# Side-chain replacements in a minibinder against antibiotic biosynthesis monooxygenase

The target was antibiotic biosynthesis monooxygenase from Verrucomicrobiales.

Target sequence: MIFAKIHYSKPYEEMHDGMLSFLESRFDRVQGGLQCDSWIWIHFGQDKVAVDTFTSMNHEVKSATHGKHVGEVMRALQEKYQVEVYPEPETEAHEAL

Starting binder sequence: QSLKEQKIDYIIEQTGMHEDSQETFRIYSKRMSDEQIEEMYDIIAETGDKRAFLELFHKFIKQ

A model of the two together, with the target as the first chain:
């Protein structure tokens, strides 16, 4: 499920380090990389929030599950970035029947 | 294994995309034409330009 999109004009590669560092300052269990896309994973027990550029050239907020973990990540990002929160999460291709 | 599937595997291997992205890419690419897969394959095979690959991928999934 795709919950939000982060708007910025710079290439995602230039945004990666700053965004990763910011999320590391707000959450305990963060990892990320820049192999193909920029990807940042935030772990909440068994739940994961992904903030990545695989399906959009600007970072999107993704999770397999609804919950407080998604809301916490989006609220943190809203402190520093322009975040478009979707009224309803978009279905990812692997979630469609 | 089809030629389309071989090109999809090549793109996954050469871009180094993480496991979650690999699954997503396979699902989207099954819906794409042989020509669309060839275009993405050629970018990676000829230049290795991962950004250009992603730009093209994003264009195709919006269709």
């Amino acid at each position: 499920m795709i919950f939000a999109k982060i708007h910025y004009s710079k290439p995602y590669e230039e945004m990666h380090d700053g965004m990763l560092s910011f999320l590391e300052s707000r959450f305990d269990r963060v990892q990320g990389g820049l192999q193909c896309d920029s990807w940042i994973w935030i772990h909440f027990g068994q739940d994961k929030v992904a903030v990545d550029t695989f399906t959009s050239m600007n970072h999107e907020v993704k999770s397999a599950t609804h919950g407080k973990h998604v809301g916490e990540v989006m609220r943190a990002l809203q402190e520093k970035y322009q975040v478009e929160v979707y009224p309803e999460p978009e279905t990812e291709a692997h979630e469609a029947l | 294994q089809s030629l389309k599937e071989q090109k999809i595997d090549y793109i996954i291997e050469q871009t180094g995309m993480h496991e979650d992205s690999q699954e997503t890419f396979r699902i989207y690419s099954k819906r794409m034409s042989d020509e669309q897969i060839e275009e993405m394959y050629d970018i990676i095979a000829e230049t290795g330009d991962k950004r250009a690959f992603l730009e093209l991928f994003h264009k195709f999934i919006k269709q």

All structures and effects on binding described here were predicted computationally, not measured in a laboratory.

## 1. Histidine 58 to serine

With histidine 58 changed to serine, the binder was expected to bind more tightly. In helix 4, His58 had hydrogen-bonded to the backbone of target Phe54, Ser56 and Met57, whereas serine only grazed this loop. Binder Tyr28 gained a hydrogen bond to the backbone of target Ala93. The smaller side chain may have relieved crowding, and this mutant became the baseline.

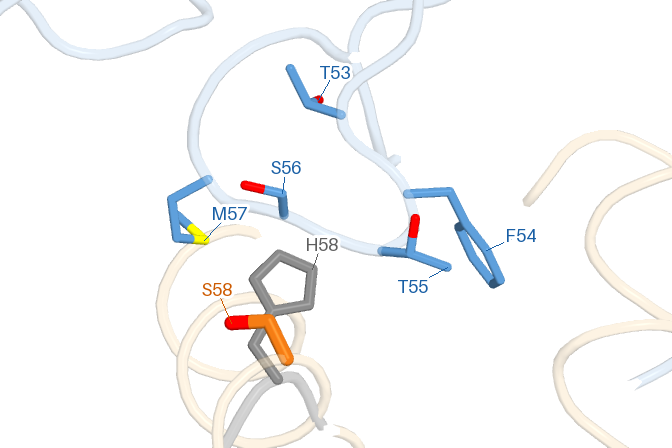
Histidine 58 (gray, old) to serine (orange, new), beside target Thr53 through Met57 (blue). The close-ups each come from a single predicted structure, whose polar contacts are dashed; some don't hold up in repeat predictions, and the text doesn't count them.

## 2. Threonine 15 to asparagine

The mutant bearing threonine 15 to asparagine was predicted to hold the target less well than the baseline. Both helix 1 side chains touched target Cys36, but binder Phe53 lost its contact there and binder Lys50 lost its hydrogen bond to the backbone of target Gln35. These losses apparently outweighed added packing between binder Arg51 and target Glu13.

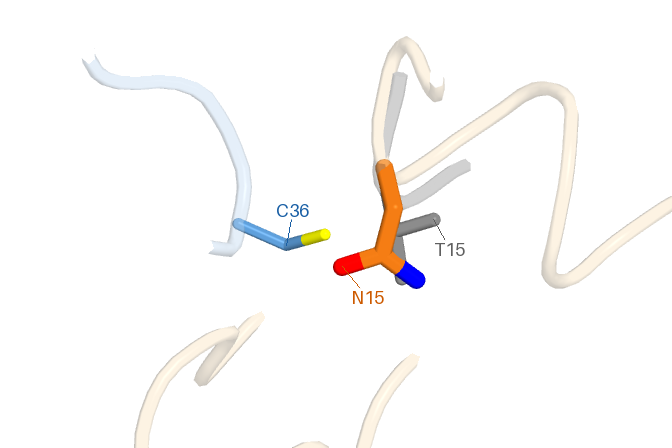
Threonine 15 to asparagine, beside target Cys36.

## 3. Serine 58 to asparagine

Changing serine 58 to asparagine seemed to help predicted binding. Asparagine rested against target Thr55 and Ser56 and hydrogen-bonded to the backbone of target Phe54 and Ser56. Binder Leu54 gained contact with target Met57, although binder Tyr28 lost its new hydrogen bond. The amide probably offered more reach than serine without histidine's bulk, and it was carried forward.

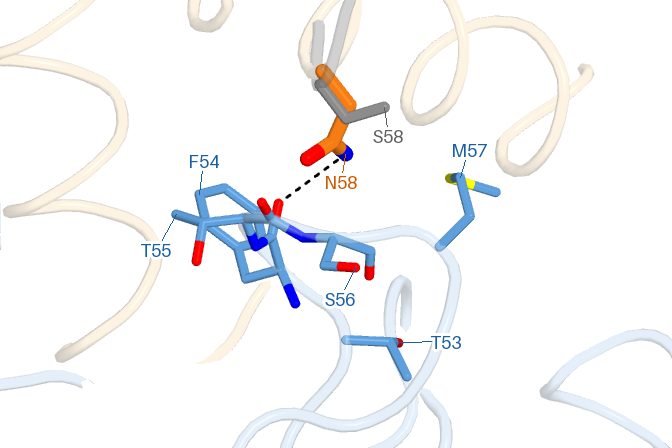
Serine 58 to asparagine, with target Thr53 through Met57.

## 4. Isoleucine 27 to histidine and leucine 54 to tyrosine

Relative to the baseline, isoleucine 27 to histidine with leucine 54 to tyrosine made a far poorer predicted binder. Ile27, in helix 2, had met target Ala93 and His94, while Leu54, in helix 4, had nestled among target Tyr12, Asp37, Phe54 and Met57. Tyrosine may have been too bulky there, but the mutant could not be placed reliably, and neither replacement was tested alone.

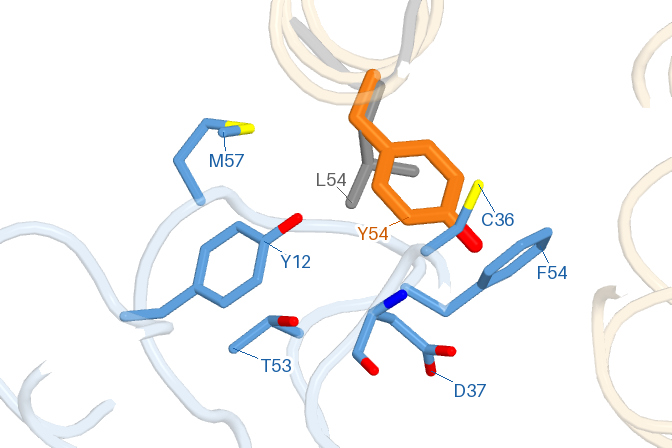
Leucine 54 to tyrosine, among target Tyr12, Asp37, Phe54 and Met57.

## 5. Histidine 18 to proline and glutamate 23 to isoleucine

After the replacements histidine 18 to proline and glutamate 23 to isoleucine, the design ended up a stronger predicted binder. Loop residue 18 still lay against target Trp39 and Trp41, and residue 23, in helix 2, still only brushed target His94. The contacts did not explain the gain, though proline might have stiffened the loop. Both replacements entered the baseline.

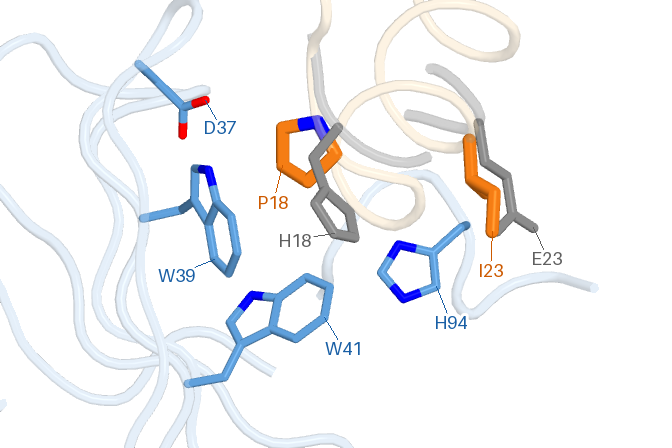
Histidine 18 to proline and glutamate 23 to isoleucine, with target Trp39, Trp41 and His94.

## 6. Asparagine 58 to arginine

With asparagine 58 changed to arginine, the binder was expected to bind far less tightly. Arginine kept the hydrogen bond to the backbone of target Ser56 but exchanged target Phe54 for Thr53 as a backbone partner. Binder Lys50, Arg51 and Leu54 lost contact with target Cys36, Met57 and Tyr12, respectively, suggesting that the long side chain displaced helix 4.

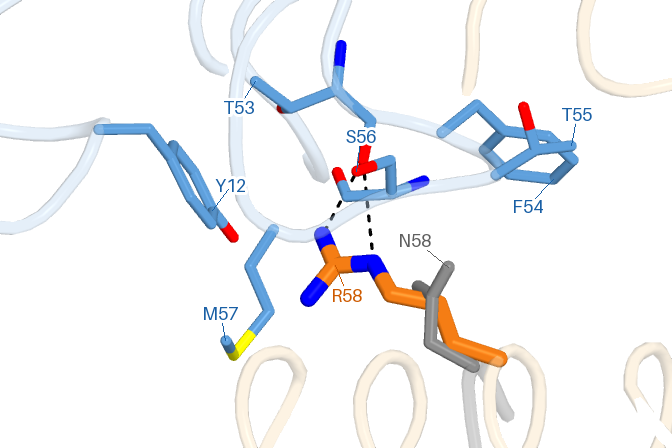
Asparagine 58 to arginine, with target Tyr12 and Thr53 through Met57.

## 7. Arginine 51 to glutamate and leucine 54 to valine

The mutant bearing arginine 51 to glutamate and leucine 54 to valine was modelled as adhering far worse than the baseline. No dependable complex emerged. In helix 4, Arg51 had formed a salt bridge with target Glu13, which glutamate would probably repel. Valine, branched at its beta carbon, also generally suits helices less well than leucine. Either replacement could have contributed.

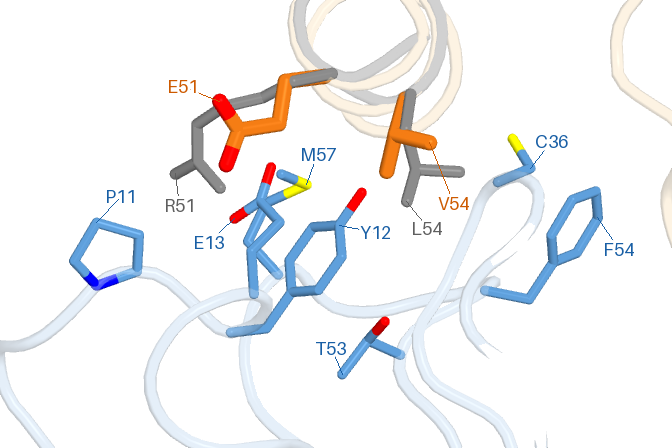
Arginine 51 to glutamate and leucine 54 to valine, overlaid on the earlier design's pose near target Tyr12, Glu13 and Met57.

## 8. Methionine 17 to glutamine and leucine 54 to isoleucine

Changing methionine 17 to glutamine and leucine 54 to isoleucine appeared to hurt predicted binding severely. The binder's placement became uncertain. Loop residue Met17 had leaned on target Phe54, whose ring might favor a nonpolar neighbor over an amide, while isoleucine introduced beta branching into helix 4. Their effects could not be separated.

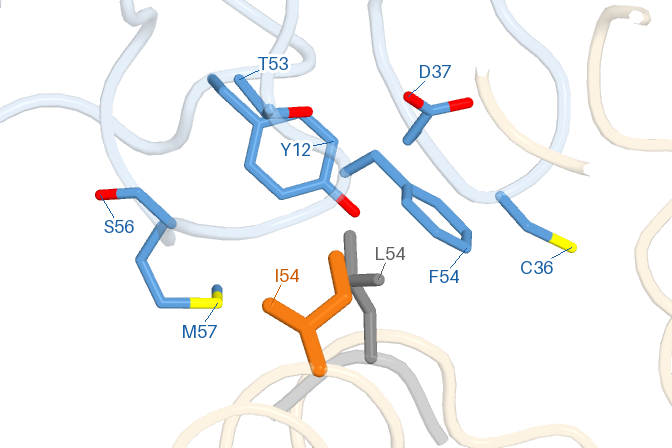
Leucine 54 to isoleucine, among target Tyr12, Asp37, Phe54 and Met57.

## 9. Phenylalanine 53 to arginine

Compared with the baseline, phenylalanine 53 to arginine gave a much poorer predicted binder. This helix 4 ring had rested on target Cys36, and the mutant had no trustworthy binding geometry. A charged side chain plausibly disrupted nonpolar packing, either at the interface or within the binder.

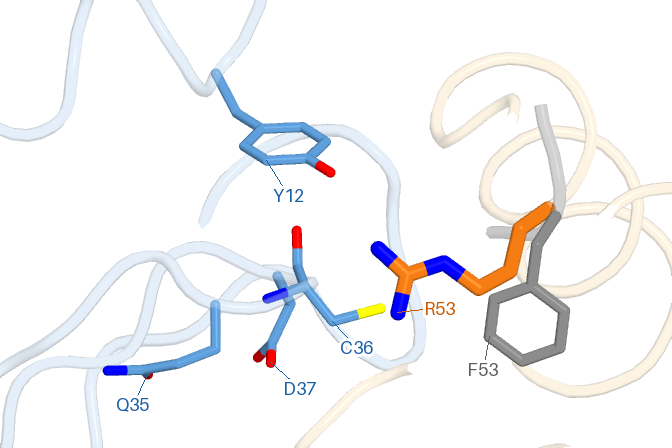
Phenylalanine 53 to arginine, superimposed on the earlier design's pose near target Gln35, Cys36 and Asp37.

## 10. Glycine 16 to tyrosine and asparagine 58 to tyrosine

Changing glycine 16 to tyrosine and asparagine 58 to tyrosine left a far weaker predicted binder. Loop residue Gly16 had only skimmed target Gln35, whereas Asn58 had hydrogen-bonded to the target backbone. Lost loop flexibility or crowding at position 58 could have been responsible, but no credible complex was available to distinguish them.

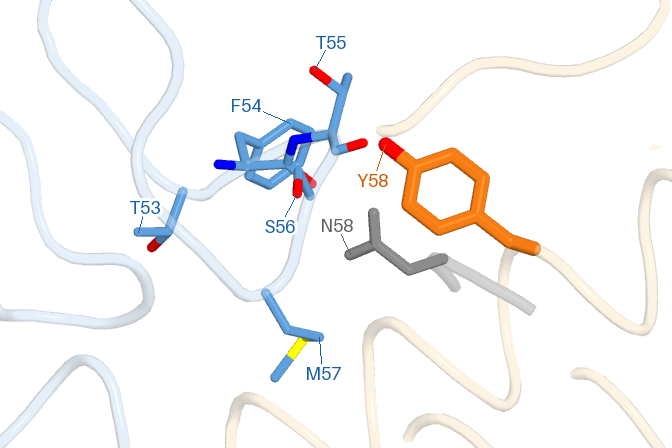
Asparagine 58 to tyrosine, overlaid on the earlier design's pose beside target Thr53 through Met57.

## 11. Leucine 54 to isoleucine and phenylalanine 57 to methionine

With leucine 54 to isoleucine and phenylalanine 57 to methionine, binding was expected to be far weaker. Isoleucine touched target Cys36 instead of Tyr12, and methionine, also in helix 4, kept the contact with target Phe54. Target Thr55 lost binder Ile61 and gained binder Tyr28. These shifts suggested an altered fit but did not clearly explain so large a decline.

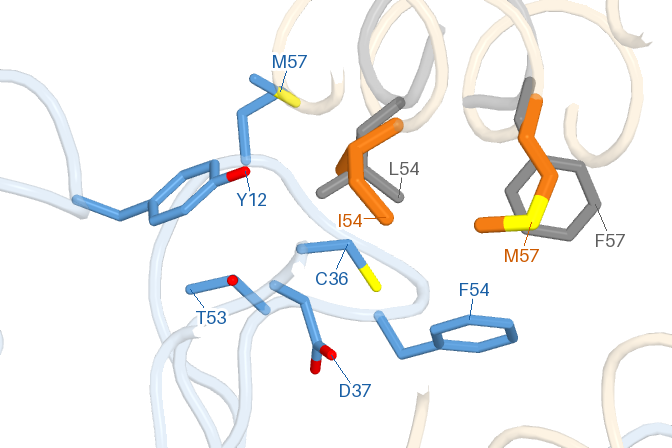
Leucine 54 to isoleucine and phenylalanine 57 to methionine, with target Tyr12, Cys36 and Phe54.

## 12. Arginine 51 to glutamate and phenylalanine 57 to glycine

The mutant carrying arginine 51 to glutamate and phenylalanine 57 to glycine was predicted to grip the target far worse than the baseline. Its position was unresolved. The charge reversal again probably opposed target Glu13, while glycine removed a ring that had met target Phe54 and may have loosened helix 4.

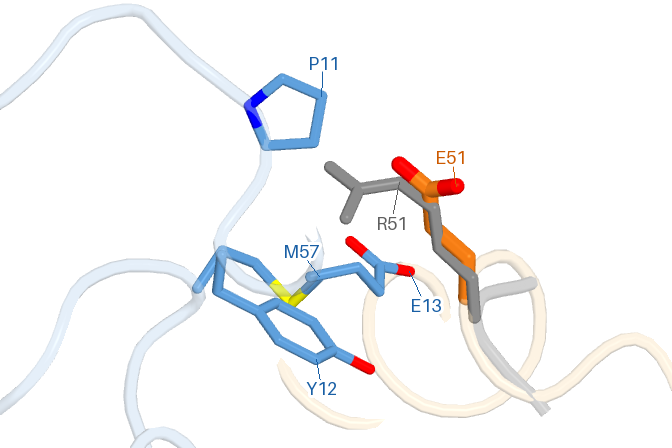
Arginine 51 to glutamate, superimposed on the earlier design's pose near target Pro11, Glu13 and Met57.

## 13. Threonine 15 to glutamate and phenylalanine 57 to serine

Threonine 15 to glutamate combined with phenylalanine 57 to serine seemed to harm computed binding greatly. The original side chains had contacted target Cys36 and Phe54, respectively. Charged and small polar replacements probably suited these nonpolar partners poorly, although the modelled complex was too uncertain to show this.

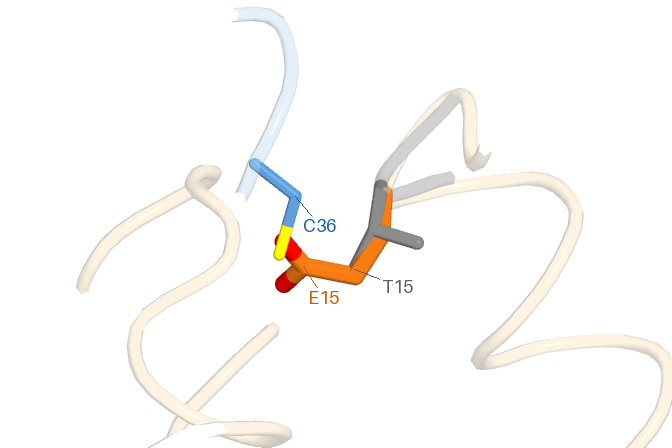
Threonine 15 to glutamate, overlaid on the earlier design's pose beside target Cys36.

## 14. Serine 21 to tyrosine and leucine 54 to lysine

Relative to the baseline, serine 21 to tyrosine with leucine 54 to lysine made a poorer predicted binder. Ser21, in helix 2, had touched target Phe54; tyrosine also reached target Trp39 and hydrogen-bonded to target Trp41 and Asp52. Lysine formed a salt bridge with target Asp37 and hydrogen bonds to the backbone of target Thr53 and Phe54, and binder Thr24 and Tyr28 gained contacts too. However, binder Met17 and Phe25 lost their packing against target Phe54, as did binder Pro18 against target Trp41. The new polar interactions apparently did not repay the lost packing and the cost of shedding water.

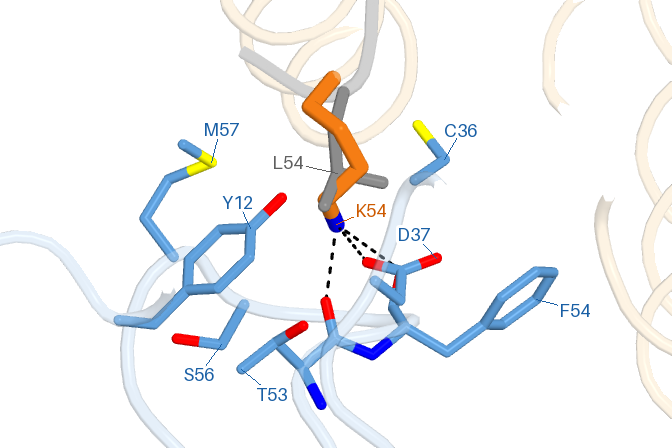
Leucine 54 to lysine, with target Tyr12, Asp37, Thr53 and Phe54.

## 15. Methionine 17 to isoleucine and isoleucine 27 to alanine

After the replacements methionine 17 to isoleucine and isoleucine 27 to alanine, the design emerged a stronger predicted binder. Ile17 kept the contact with target Phe54 and added target Cys36. Ala27 stayed against target Ala93 and His94 but no longer reached Leu97, and binder Ser21 gained a hydrogen bond to target Asp37. The pair may have allowed closer seating, and both were carried forward.

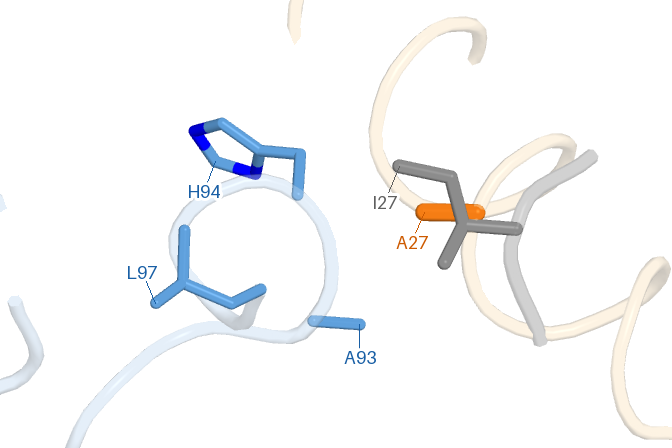
Isoleucine 27 to alanine, beside target Ala93, His94 and Leu97.

## 16. Glutamate 19 to leucine and leucine 54 to alanine

With glutamate 19 to leucine and leucine 54 to alanine, the binder was expected to bind about as tightly as the baseline, which was retained. Residue 19, in helix 2, only grazed target Trp41 in either form. Alanine kept contact with target Met57 but lost target Tyr12, Asp37 and Phe54. Unless Leu19 compensated, those contacts were dispensable, suggesting that earlier mutants at position 54 suffered from unsuitable shape or charge, or from their accompanying replacements.

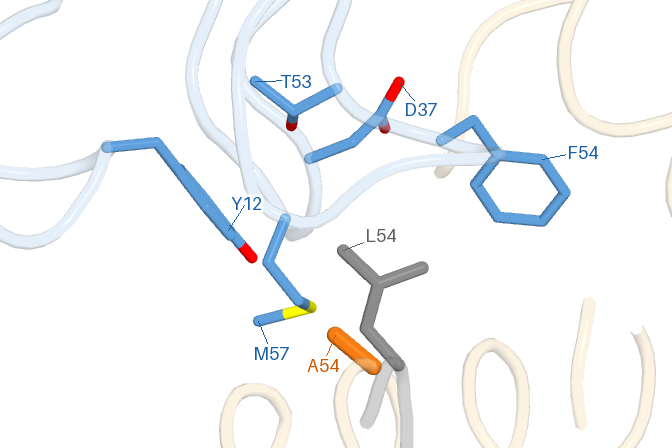
Leucine 54 to alanine, among target Tyr12, Asp37, Phe54 and Met57.

## Final design and target preferences

The best design, mutant 15, was predicted to bind far better than the starting binder. It carried Ile17, Pro18, Ile23, Ala27 and Asn58, and its interface was modelled with confidence.

Final binder sequence: QSLKEQKIDYIIEQTGIPEDSQITFRAYSKRMSDEQIEEMYDIIAETGDKRAFLELFNKFIKQ

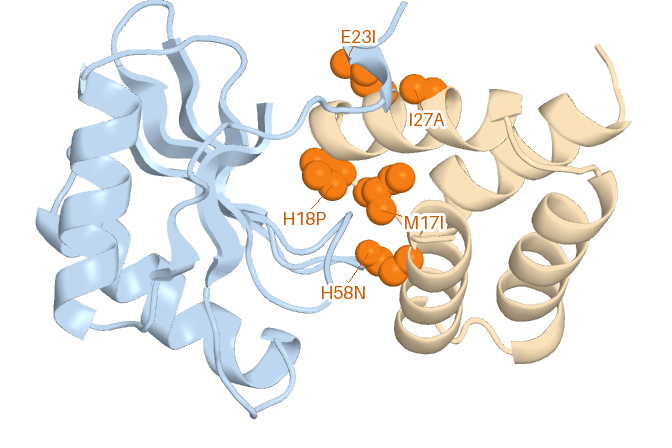
The final complex, with the target pale blue, the binder pale orange and side chains differing from the start as orange spheres.

The predictions favored largely nonpolar coverage of target Phe54 and Cys36, supplied by binder Thr15, Ile17, Phe25, Phe53 and Phe57. At binder position 58, they preferred a compact amide able to hydrogen-bond to the target loop's backbone. Position 54 accepted leucine or, alongside Leu19, alanine. Around this center, the favored design paired binder Arg51 with target Glu13 and binder Asp20 with target Lys48, set binder Pro18 against target Trp39 and Trp41, and placed the small binder Ala27 against target Ala93 and His94.

Among single binder replacements, the predictions disfavored arginine at 53 or 58 and asparagine at 15. Paired replacements argued, less conclusively, against reversing the charge at 51, removing the ring at 57, or placing bulky, beta-branched or charged residues at 54. Overall, the predictions favored preserving the fit around target Phe54 over simply adding contacts.